User: I have a nanobody of 118 residues and a target, a peroxiredoxin from Limnochorda pilosa, one of a family of enzymes that break down peroxides. The target sequence is: MDDAPKLSVVLLSPELSKLHAGALMASVAASSGMTVNVFASMGALGQFRRQVVEERRFVVDEVGRELLAKDVPLFHRMLADARDLGDLHVYGCAMAADLMGWRDEDFLDLVEDVIGVAAFFGKSEGAQVITI
The starting nanobody is: QVQLVETGGGLVQPGGSLKLSCAASGSISSLDLMGWYRQAPGKQRELVATMLSGGITRSEDSVKGRFTISRDNAKNTVYLQMNSLKPEDTAVYYCNALAGLLYVQHYWGQGTQVTVSS

Predicted structure:
Amino acid sequence: MDDAPKLSVVLLSPELSKLHAGALMASVAASSGMTVNVFASMGALGQFRRQVVEERRFVVDEVGRELLAKDVPLFHRMLADARDLGDLHVYGCAMAADLMGWRDEDFLDLVEDVIGVAAFFGKSEGAQVITI
Amino acid sequence: QVQLVETGGGLVQPGGSLKLSCAASGSISSLDLMGWYRQAPGKQRELVATMLSGGITRSEDSVKGRFTISRDNAKNTVYLQMNSLKPEDTAVYYCNALAGLLYVQHYWGQGTQVTVSS
């Protein structure tokens, strides 16, 4: 959608409950016709590694444990569906990846690219920005 | 669970009109959004129009002014009035409902074919 309102979601926390909330908001925004850019950095980026998701090595508080107990689709599934159905993109932070020695192939296919903050600012021009 | 049933597709000449209907049933009190997507051959499914729970609507720029989404709350039915149809509107049109309580759950209808051809 041309000239659609834009939302940028910055994910910093590795906590499953926060990732879930961010993915829910991003998915609803995309389904509402917004352009959504998700920027995963710091501990949150680590949770987008394929091995972490496959081995279910999530960081959980009380809410996160309940999410796992209910066996609902998690953040990575919600974001992948939103990407497929709407104008939603997930990017990883290059600084965080470099710091931790994480390579592009370590991340889910959901992570479209690993970019720097300046590139993310360019994508976020005119956007509402939320940080979780 | 939510079930969606679409009706109203068909073959129409360029410049013509169709009205699609989507009746929702089941656990419908949890729905945040209802809307219409379409998928042309060889393309990804794309959002056409959506109705937010506040009655605000959004639509793709290529259909603005031609397509109108509306709702009959008593019947739990969402409509897509399609006017001034063009060959590029040819697609399978899907009703979608979204519930975002515990997680994002999309519900889909079976799809209804819209063909705009001379």
How does this design sit on the target before anything is changed?

Reply: First, a caution: the structures and the effects on binding discussed here all come from computation, and none has been measured at the bench. Numbering simply runs along each chain, so it won't match standard antibody schemes.

In the modelled complex, CDR3 does much of the work. Val104 sits against the target's Leu24, Ser27 and Met78, Tyr103 covers its Val72 and Pro73, and the backbone of Leu102 hydrogen-bonds to its His20. His106 rests on the target's Leu85, joined by framework residues Tyr37 and Trp108. On the other side, Leu33 in CDR1 touches the target's Ser31, while Thr50 and Leu52 in CDR2 touch its Ser32. Arg58, also in CDR2, lies on the target's Pro5 and hydrogen-bonds to the backbone of Ser32. One awkward spot is the binder's Asp61, close to the target's Asp3, which is also negative. This design is the first baseline.

User: Take a mutant with two CDR3 substitutions, Gly100 to Pro and Val104 to Lys. Would it be expected to raise or lower binding?

Reply: Lower it, and by a large margin, according to the prediction. Val104 fills a mostly greasy spot by the target's Leu24 and Met78, and Gly100 only grazes that Leu24. In the mutant, neither new residue is placed with confidence. A likely reason is that lysine's positive charge is poorly matched to such nonpolar neighbors, though the proline may share the blame. The baseline stays.

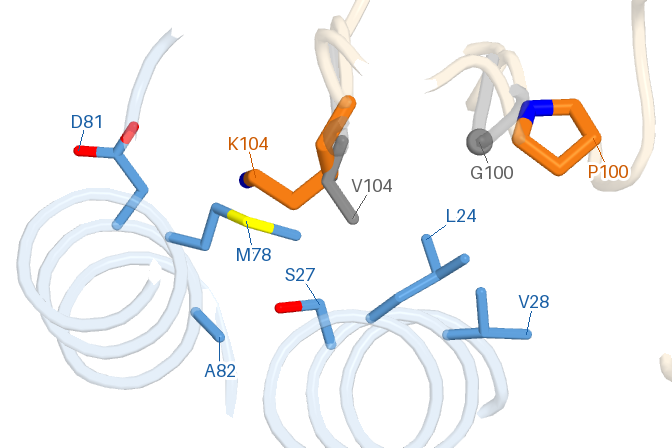
Val104 to Lys and Gly100 to Pro near the target's Leu24, Ser27 and Met78, with the old side chains in gray, the new ones in orange and the target's residues in blue. The close-ups each come from a single predicted structure, whose polar contacts are dashed; the description keeps to bonds found in a majority of the models.

User: True or false: substituting Leu33 to Asn in CDR1 and Leu101 to Asn in CDR3 makes a weaker binder?

Reply: False; predicted binding barely shifts. Leu33 touches the target's Ser31, and Asn33 instead hydrogen-bonds to its neighbor Ser32. Leu101 has only a marginal contact with the target's Leu24, and Asn101 has no lasting one. Serines are polar, so an asparagine can plausibly suit them about as well as a leucine does. With no gain, the baseline is unchanged.

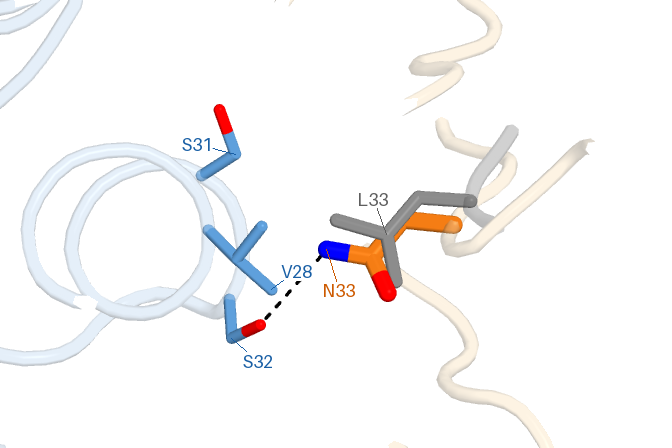
Leu33 to Asn beside the target's Val28, Ser31 and Ser32.

User: Next, Met34 to Val in CDR1 with Val104 to Phe in CDR3. Is binding lower or higher afterwards?

Reply: Lower, the model predicts. Met34 has no steady contact with the target, whereas Val104 is in the middle of the interface, against the target's Leu24, Ser27 and Met78. The mutant's pose is too uncertain to say where either new residue settles. Phenylalanine is nonpolar like valine but much larger, so size may be the problem at 104. The starting design remains the baseline.

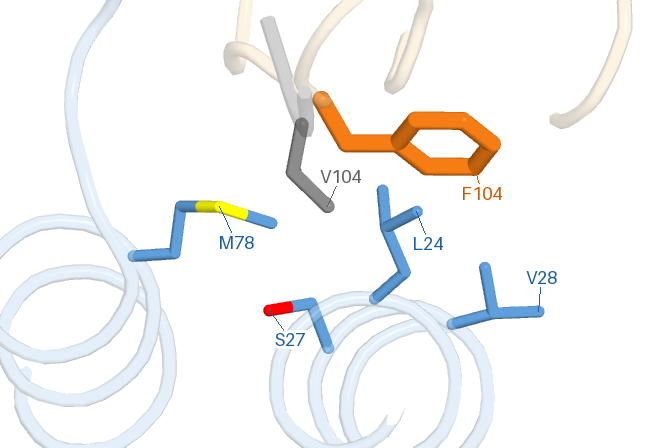
Val104 to Phe by the target's Leu24, Ser27, Val28 and Met78.

User: What about Arg58 to Lys in CDR2, together with Gly100 to Asp in CDR3? Does that confer improved recognition?

Reply: No, recognition is predicted to worsen. Arg58 lies on the target's Pro5 and hydrogen-bonds to the backbone of Ser32; Gly100 just brushes Leu24. Neither replacement has a dependable modelled position. Lysine keeps the positive charge but has fewer hydrogen-bonding groups than arginine, which may matter here. Asp100 also puts a negative charge near a leucine, so the two effects can't be separated. The baseline holds.

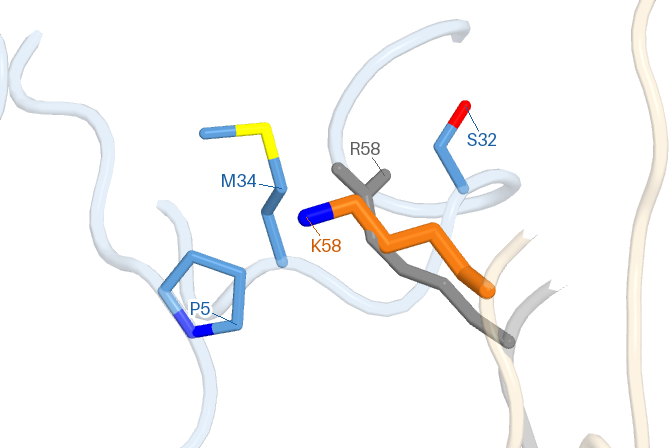
Arg58 to Lys near the target's Pro5, Ser32 and Met34.

User: Staying in CDR3, consider Leu101 to Gln and Tyr103 to Leu. Should that raise or lower binding?

Reply: Lower it, most likely, by the prediction. Tyr103 covers the target's Val72 and Pro73, while Leu101 contributes only a faint touch on Leu24. The model can't place Gln101 or Leu103 reliably. Losing the flat aromatic ring beside a proline is a plausible cause, but Gln101 changes at the same time. This mutant is not carried forward.

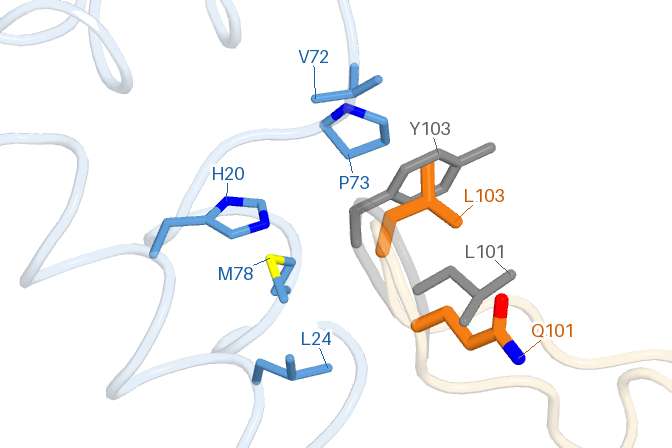
Tyr103 to Leu and Leu101 to Gln, with the target's His20, Leu24, Val72, Pro73 and Met78.

User: True or false: Leu102 to Gln with Tyr103 to Val gives a weaker binder?

Reply: True, it is predicted to become weaker. Leu102 uses its backbone to hydrogen-bond to the target's His20, and Tyr103 again covers Val72 and Pro73. Both contacts become uncertain in the mutant. As with leucine, valine at 103 is nonpolar but lacks a ring, which fits the idea that an aromatic residue belongs there. Gln102 could also contribute. The baseline is still the starting design.

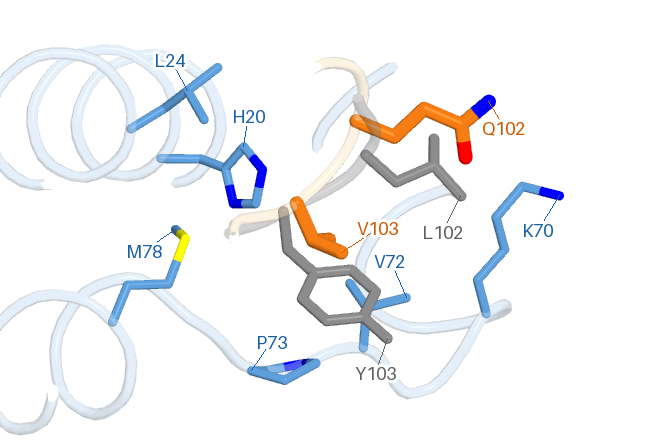
Tyr103 to Val and Leu102 to Gln around the target's His20, Lys70, Val72 and Pro73.

User: Now Thr50 to Asn in CDR2 and His106 to Leu in CDR3. Is binding lower or higher?

Reply: Much lower, in the prediction. Thr50 sits against the target's Ser32 and His106 against its Leu85, so this mutant alters two contact points at once, and neither new residue has a trustworthy position. Leucine should be at home beside another leucine, so grease alone evidently doesn't make up for the changes. Which substitution does the damage is unclear. The baseline stands.

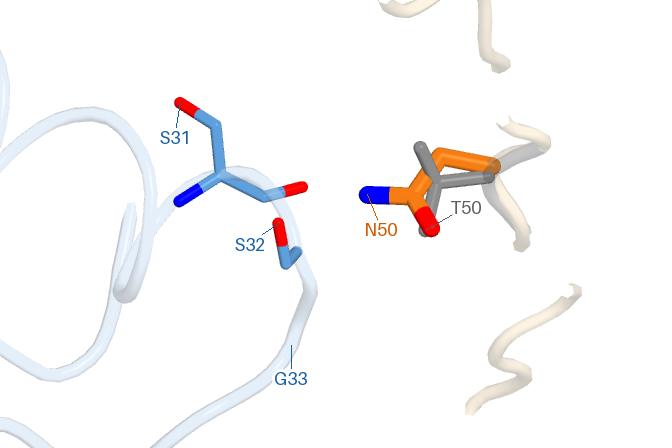
Thr50 to Asn, laid onto the earlier design's pose, near the target's Ser31, Ser32 and Gly33.

User: Try Tyr103 to Trp with Val104 to Leu, both in CDR3. Does recognition improve?

Reply: No; recognition is predicted to stay essentially the same. Trp103 keeps the contacts with the target's Val72 and Pro73 and adds Met78. Leu104 stays on Leu24 and Ser27 but exchanges Met78 for Val28. Leu33 and Leu102 also pick up contacts, with the target's Val28 and Lys70. Both substitutions preserve character, aromatic for aromatic and aliphatic for aliphatic, which may be why they are tolerated. The extra contacts bring no predicted gain, so the baseline is kept.

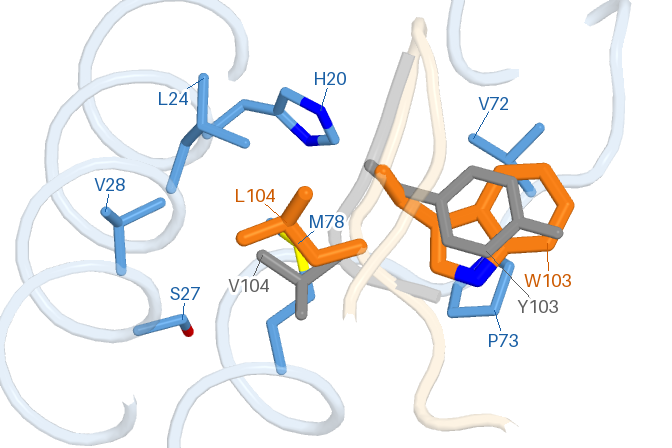
Tyr103 to Trp and Val104 to Leu among the target's Leu24, Ser27, Val72, Pro73 and Met78.

User: Next, Leu52 to Trp in CDR2 and Gly100 to Ala in CDR3. Would this raise or lower binding?

Reply: Raise it, and by a large margin, the model predicts. Leu52 touches only the target's Ser32; Trp52 reaches Val28 as well. Ala100 still makes only light contact, now with Val28 in addition to Leu24, and Leu33 gains Ser32. The larger nonpolar surface at 52 could help, but alanine is also less flexible than glycine, and this pair can't say which matters. The mutant, with Trp52 and Ala100, becomes the new baseline.

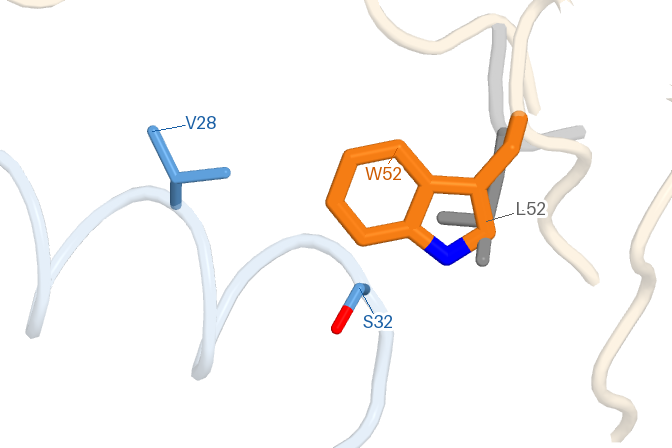
Leu52 to Trp beside the target's Val28 and Ser32.

User: On that baseline, true or false: Leu102 to Tyr and Val104 to Ile make a weaker binder?

Reply: True, it is predicted to be weaker. Yet Tyr102 keeps the backbone hydrogen bond to the target's His20 and the packing on Lys70 and Val72, and Ile104 keeps Leu24, Ser27 and Met78. Thr50 even gains a hydrogen bond to the backbone of Ser31. Elsewhere, the binder's Asp61 loses its contacts with the target's Asp2, including a hydrogen bond to its backbone. Overall, the contacts don't clearly explain the drop. The Trp52, Ala100 baseline remains.

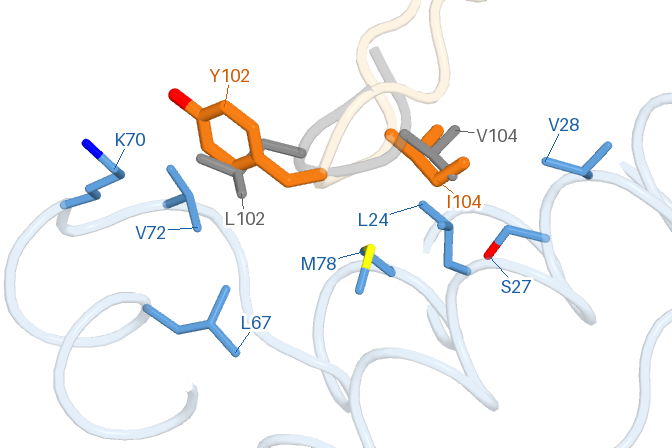
Leu102 to Tyr and Val104 to Ile near the target's Leu24, Lys70, Val72 and Met78.

User: Then Gly54 to Asn in CDR2 and Ala99 to Arg in CDR3. Is binding lower or higher?

Reply: Higher, by prediction. Neither position has a steady contact with the target before or after, and Asp61 again loses its contacts with Asp2, this time alongside a gain. The contacts therefore offer no explanation; an indirect effect on the loops is possible but unproven. Asn54 and Arg99 join Trp52 and Ala100 in the new baseline.

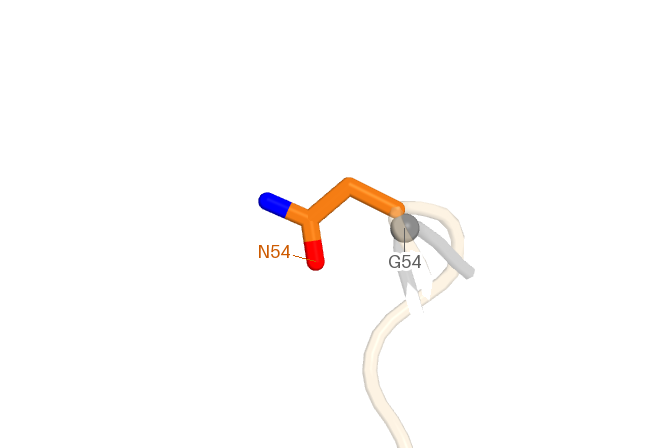
Gly54 to Asn in CDR2, with no target residue close enough to be drawn.

User: What if two tryptophans go into CDR3, Val104 to Trp and His106 to Trp? Does recognition improve?

Reply: No, it is predicted to worsen badly. Val104 fits against the target's Leu24, Ser27 and Met78, and His106 against Leu85. With both replaced, the model no longer gives a confident position for either. Tryptophan is far bulkier than valine, so crowding at 104 is a reasonable suspicion, in line with the earlier phenylalanine. The share due to Trp106 is unknown. The baseline is untouched.

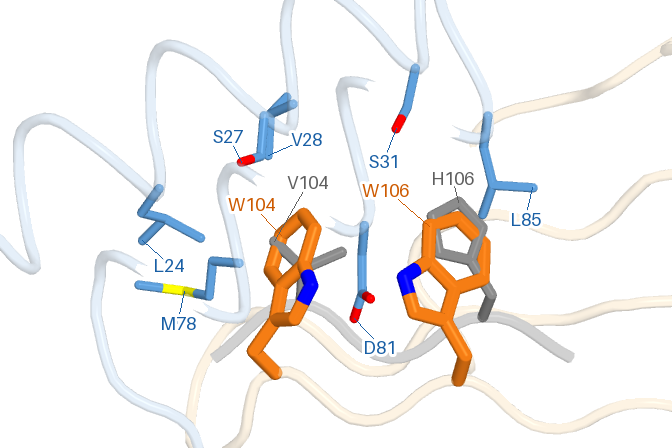
Val104 to Trp and His106 to Trp, with the target's Leu24, Ser27, Met78 and Leu85.

User: Consider Leu31 to Phe in CDR1, with Trp52 to Leu putting the original CDR2 residue back. Would that raise or lower binding?

Reply: Raise it, most likely, according to the prediction. Leu52 gives up the target's Val28 and keeps Ser32. Phe31, like Leu31, has no steady contact. Arg58 now shows its hydrogen bond to the backbone of Ser32, and Leu102 packs on Lys70. Perhaps the smaller leucine lets its neighbors settle better, but Phe31 arrives at the same time. So Trp52 isn't needed for strong predicted binding in this context. The new baseline has Phe31, Leu52, Asn54, Arg99 and Ala100.

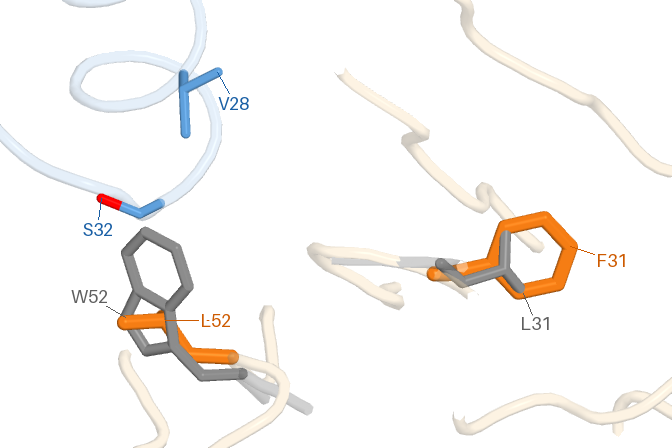
Trp52 to Leu and Leu31 to Phe, with the target's Val28 and Ser32.

User: True or false: Arg58 to Thr in CDR2 plus Ala100 to Ile in CDR3 makes this a weaker binder?

Reply: True, and the predicted loss is large. Thr58 keeps a hydrogen bond to the backbone of the target's Ser32 and touches that residue, but Arg58's contacts with Pro5 and Gly33 go. Ile100 packs more firmly on Leu24 and Val28, while Leu52 loses Ser32. Threonine is much shorter than arginine, so lost reach is a likely factor, though Ile100 may also do harm. The baseline stays.

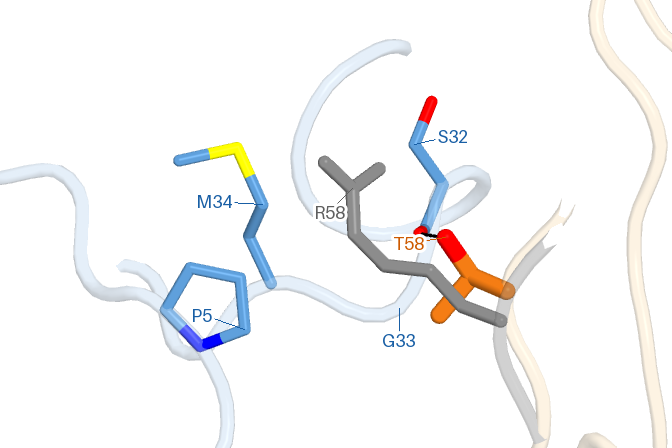
Arg58 to Thr near the target's Pro5, Ser32 and Gly33.

User: Now Met34 to Val in CDR1 and Gln105 to Glu in CDR3. Is binding lower or higher?

Reply: Neither; it is predicted to be essentially the same. Neither position steadily touches the target, in either version, which suits a small effect. Leu52's contact with Ser32 does drop out, without visible cost. Since Val34 is tolerated here, the earlier loss with Val34 and Phe104 more probably traces to Phe104, though the baselines differ. Nothing is carried forward.

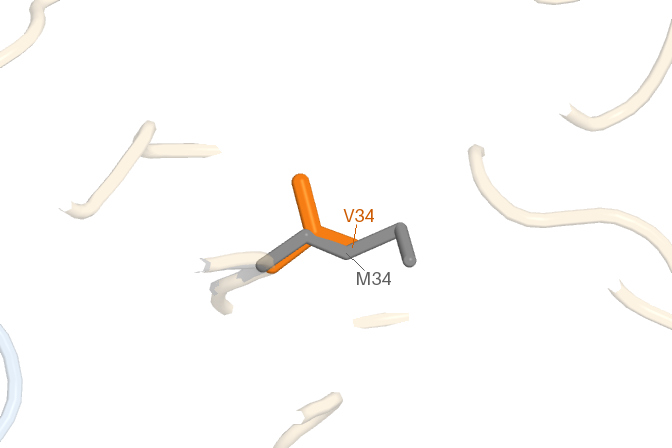
Met34 to Val in CDR1, with no target residue close enough to be drawn.

User: And Leu52 to Phe in CDR2 with His106 to Phe in CDR3? Does that improve recognition?

Reply: No, recognition is predicted to worsen. Phe52 still touches the target's Ser32 and Phe106 still touches Leu85, so the contacts don't account for the loss. One possibility is that histidine's polar ring matters at 106, since leucine and tryptophan there also came with losses, always beside a second substitution. The baseline is unchanged.

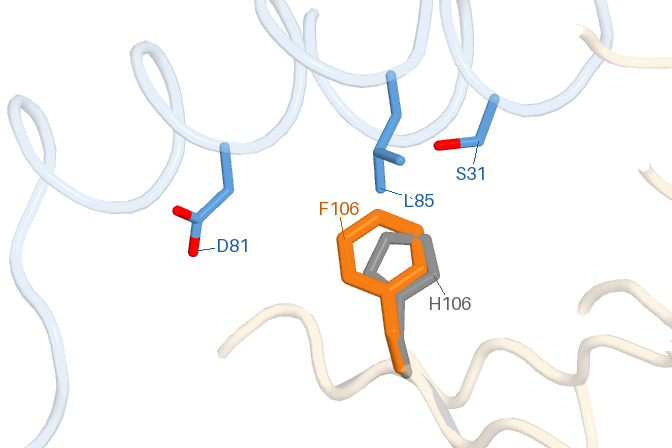
His106 to Phe near the target's Ser31, Asp81 and Leu85.

User: Take Leu33 to Phe in CDR1 and Leu98 to Tyr in CDR3. Would that raise or lower binding?

Reply: Lower it, by a wide margin, in the prediction. Leu33 packs on the target's Ser31 and Ser32, and Leu98 lightly meets Val28 and Ser31. Neither aromatic replacement is placed with confidence. Two larger rings beside the same small serine may be too much bulk, though the pair doesn't show which one hurts more. The baseline survives.

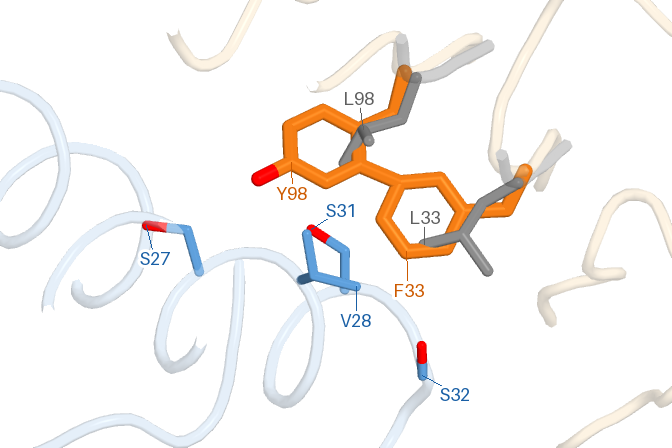
Leu33 to Phe and Leu98 to Tyr by the target's Ser27, Val28, Ser31 and Ser32.

User: So which design comes out best overall, and how does it differ from the start?

Reply: The best is the mutant with Leu31 to Phe, Gly54 to Asn, Ala99 to Arg and Gly100 to Ala, predicted to bind far better than the starting design. Its sequence is: QVQLVETGGGLVQPGGSLKLSCAASGSISSFDLMGWYRQAPGKQRELVATMLSNGITRSEDSVKGRFTISRDNAKNTVYLQMNSLKPEDTAVYYCNALRALLYVQHYWGQGTQVTVSS

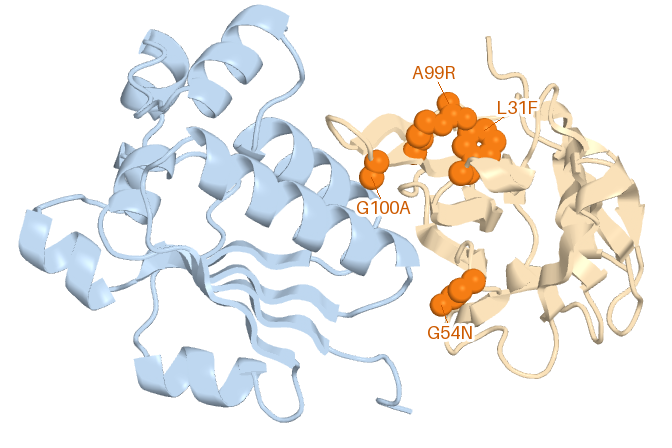
The whole final complex, with the target in pale blue, the binder in pale orange and the side chains that differ from the start as orange spheres.

User: What does this target want from a binder?

Reply: The predictions favor a compact aliphatic residue at 104, facing the target's Leu24, Ser27 and Met78. Valine serves best and leucine is tolerated; lysine, phenylalanine and tryptophan all appear in losing pairs, as does isoleucine, whose partner Tyr102 may be to blame. At 103, an aromatic residue suits the target's Val72 and Pro73: tyrosine or tryptophan holds up, while leucine and valine came with losses. Leu102 is best kept, with its backbone hydrogen bond to His20.

Arg58 looks valuable for its length and its hydrogen bond to the backbone of Ser32, as neither lysine nor threonine came through well. His106, over Leu85, is also safest left alone. Near Ser31 and Ser32, modest side chains do well: leucine or asparagine at 33, threonine at 50, and leucine at 52, where tryptophan was also accepted in one setting. At 100, alanine is favored, while proline, aspartate and isoleucine all sat in losing pairs.

Avoid charge or excess bulk against the Leu24 and Met78 patch, and don't count contacts as proof: some mutants kept theirs and still fell. The best design's four changes have little direct contact with the target, and because they arrived in pairs, their separate contributions remain open.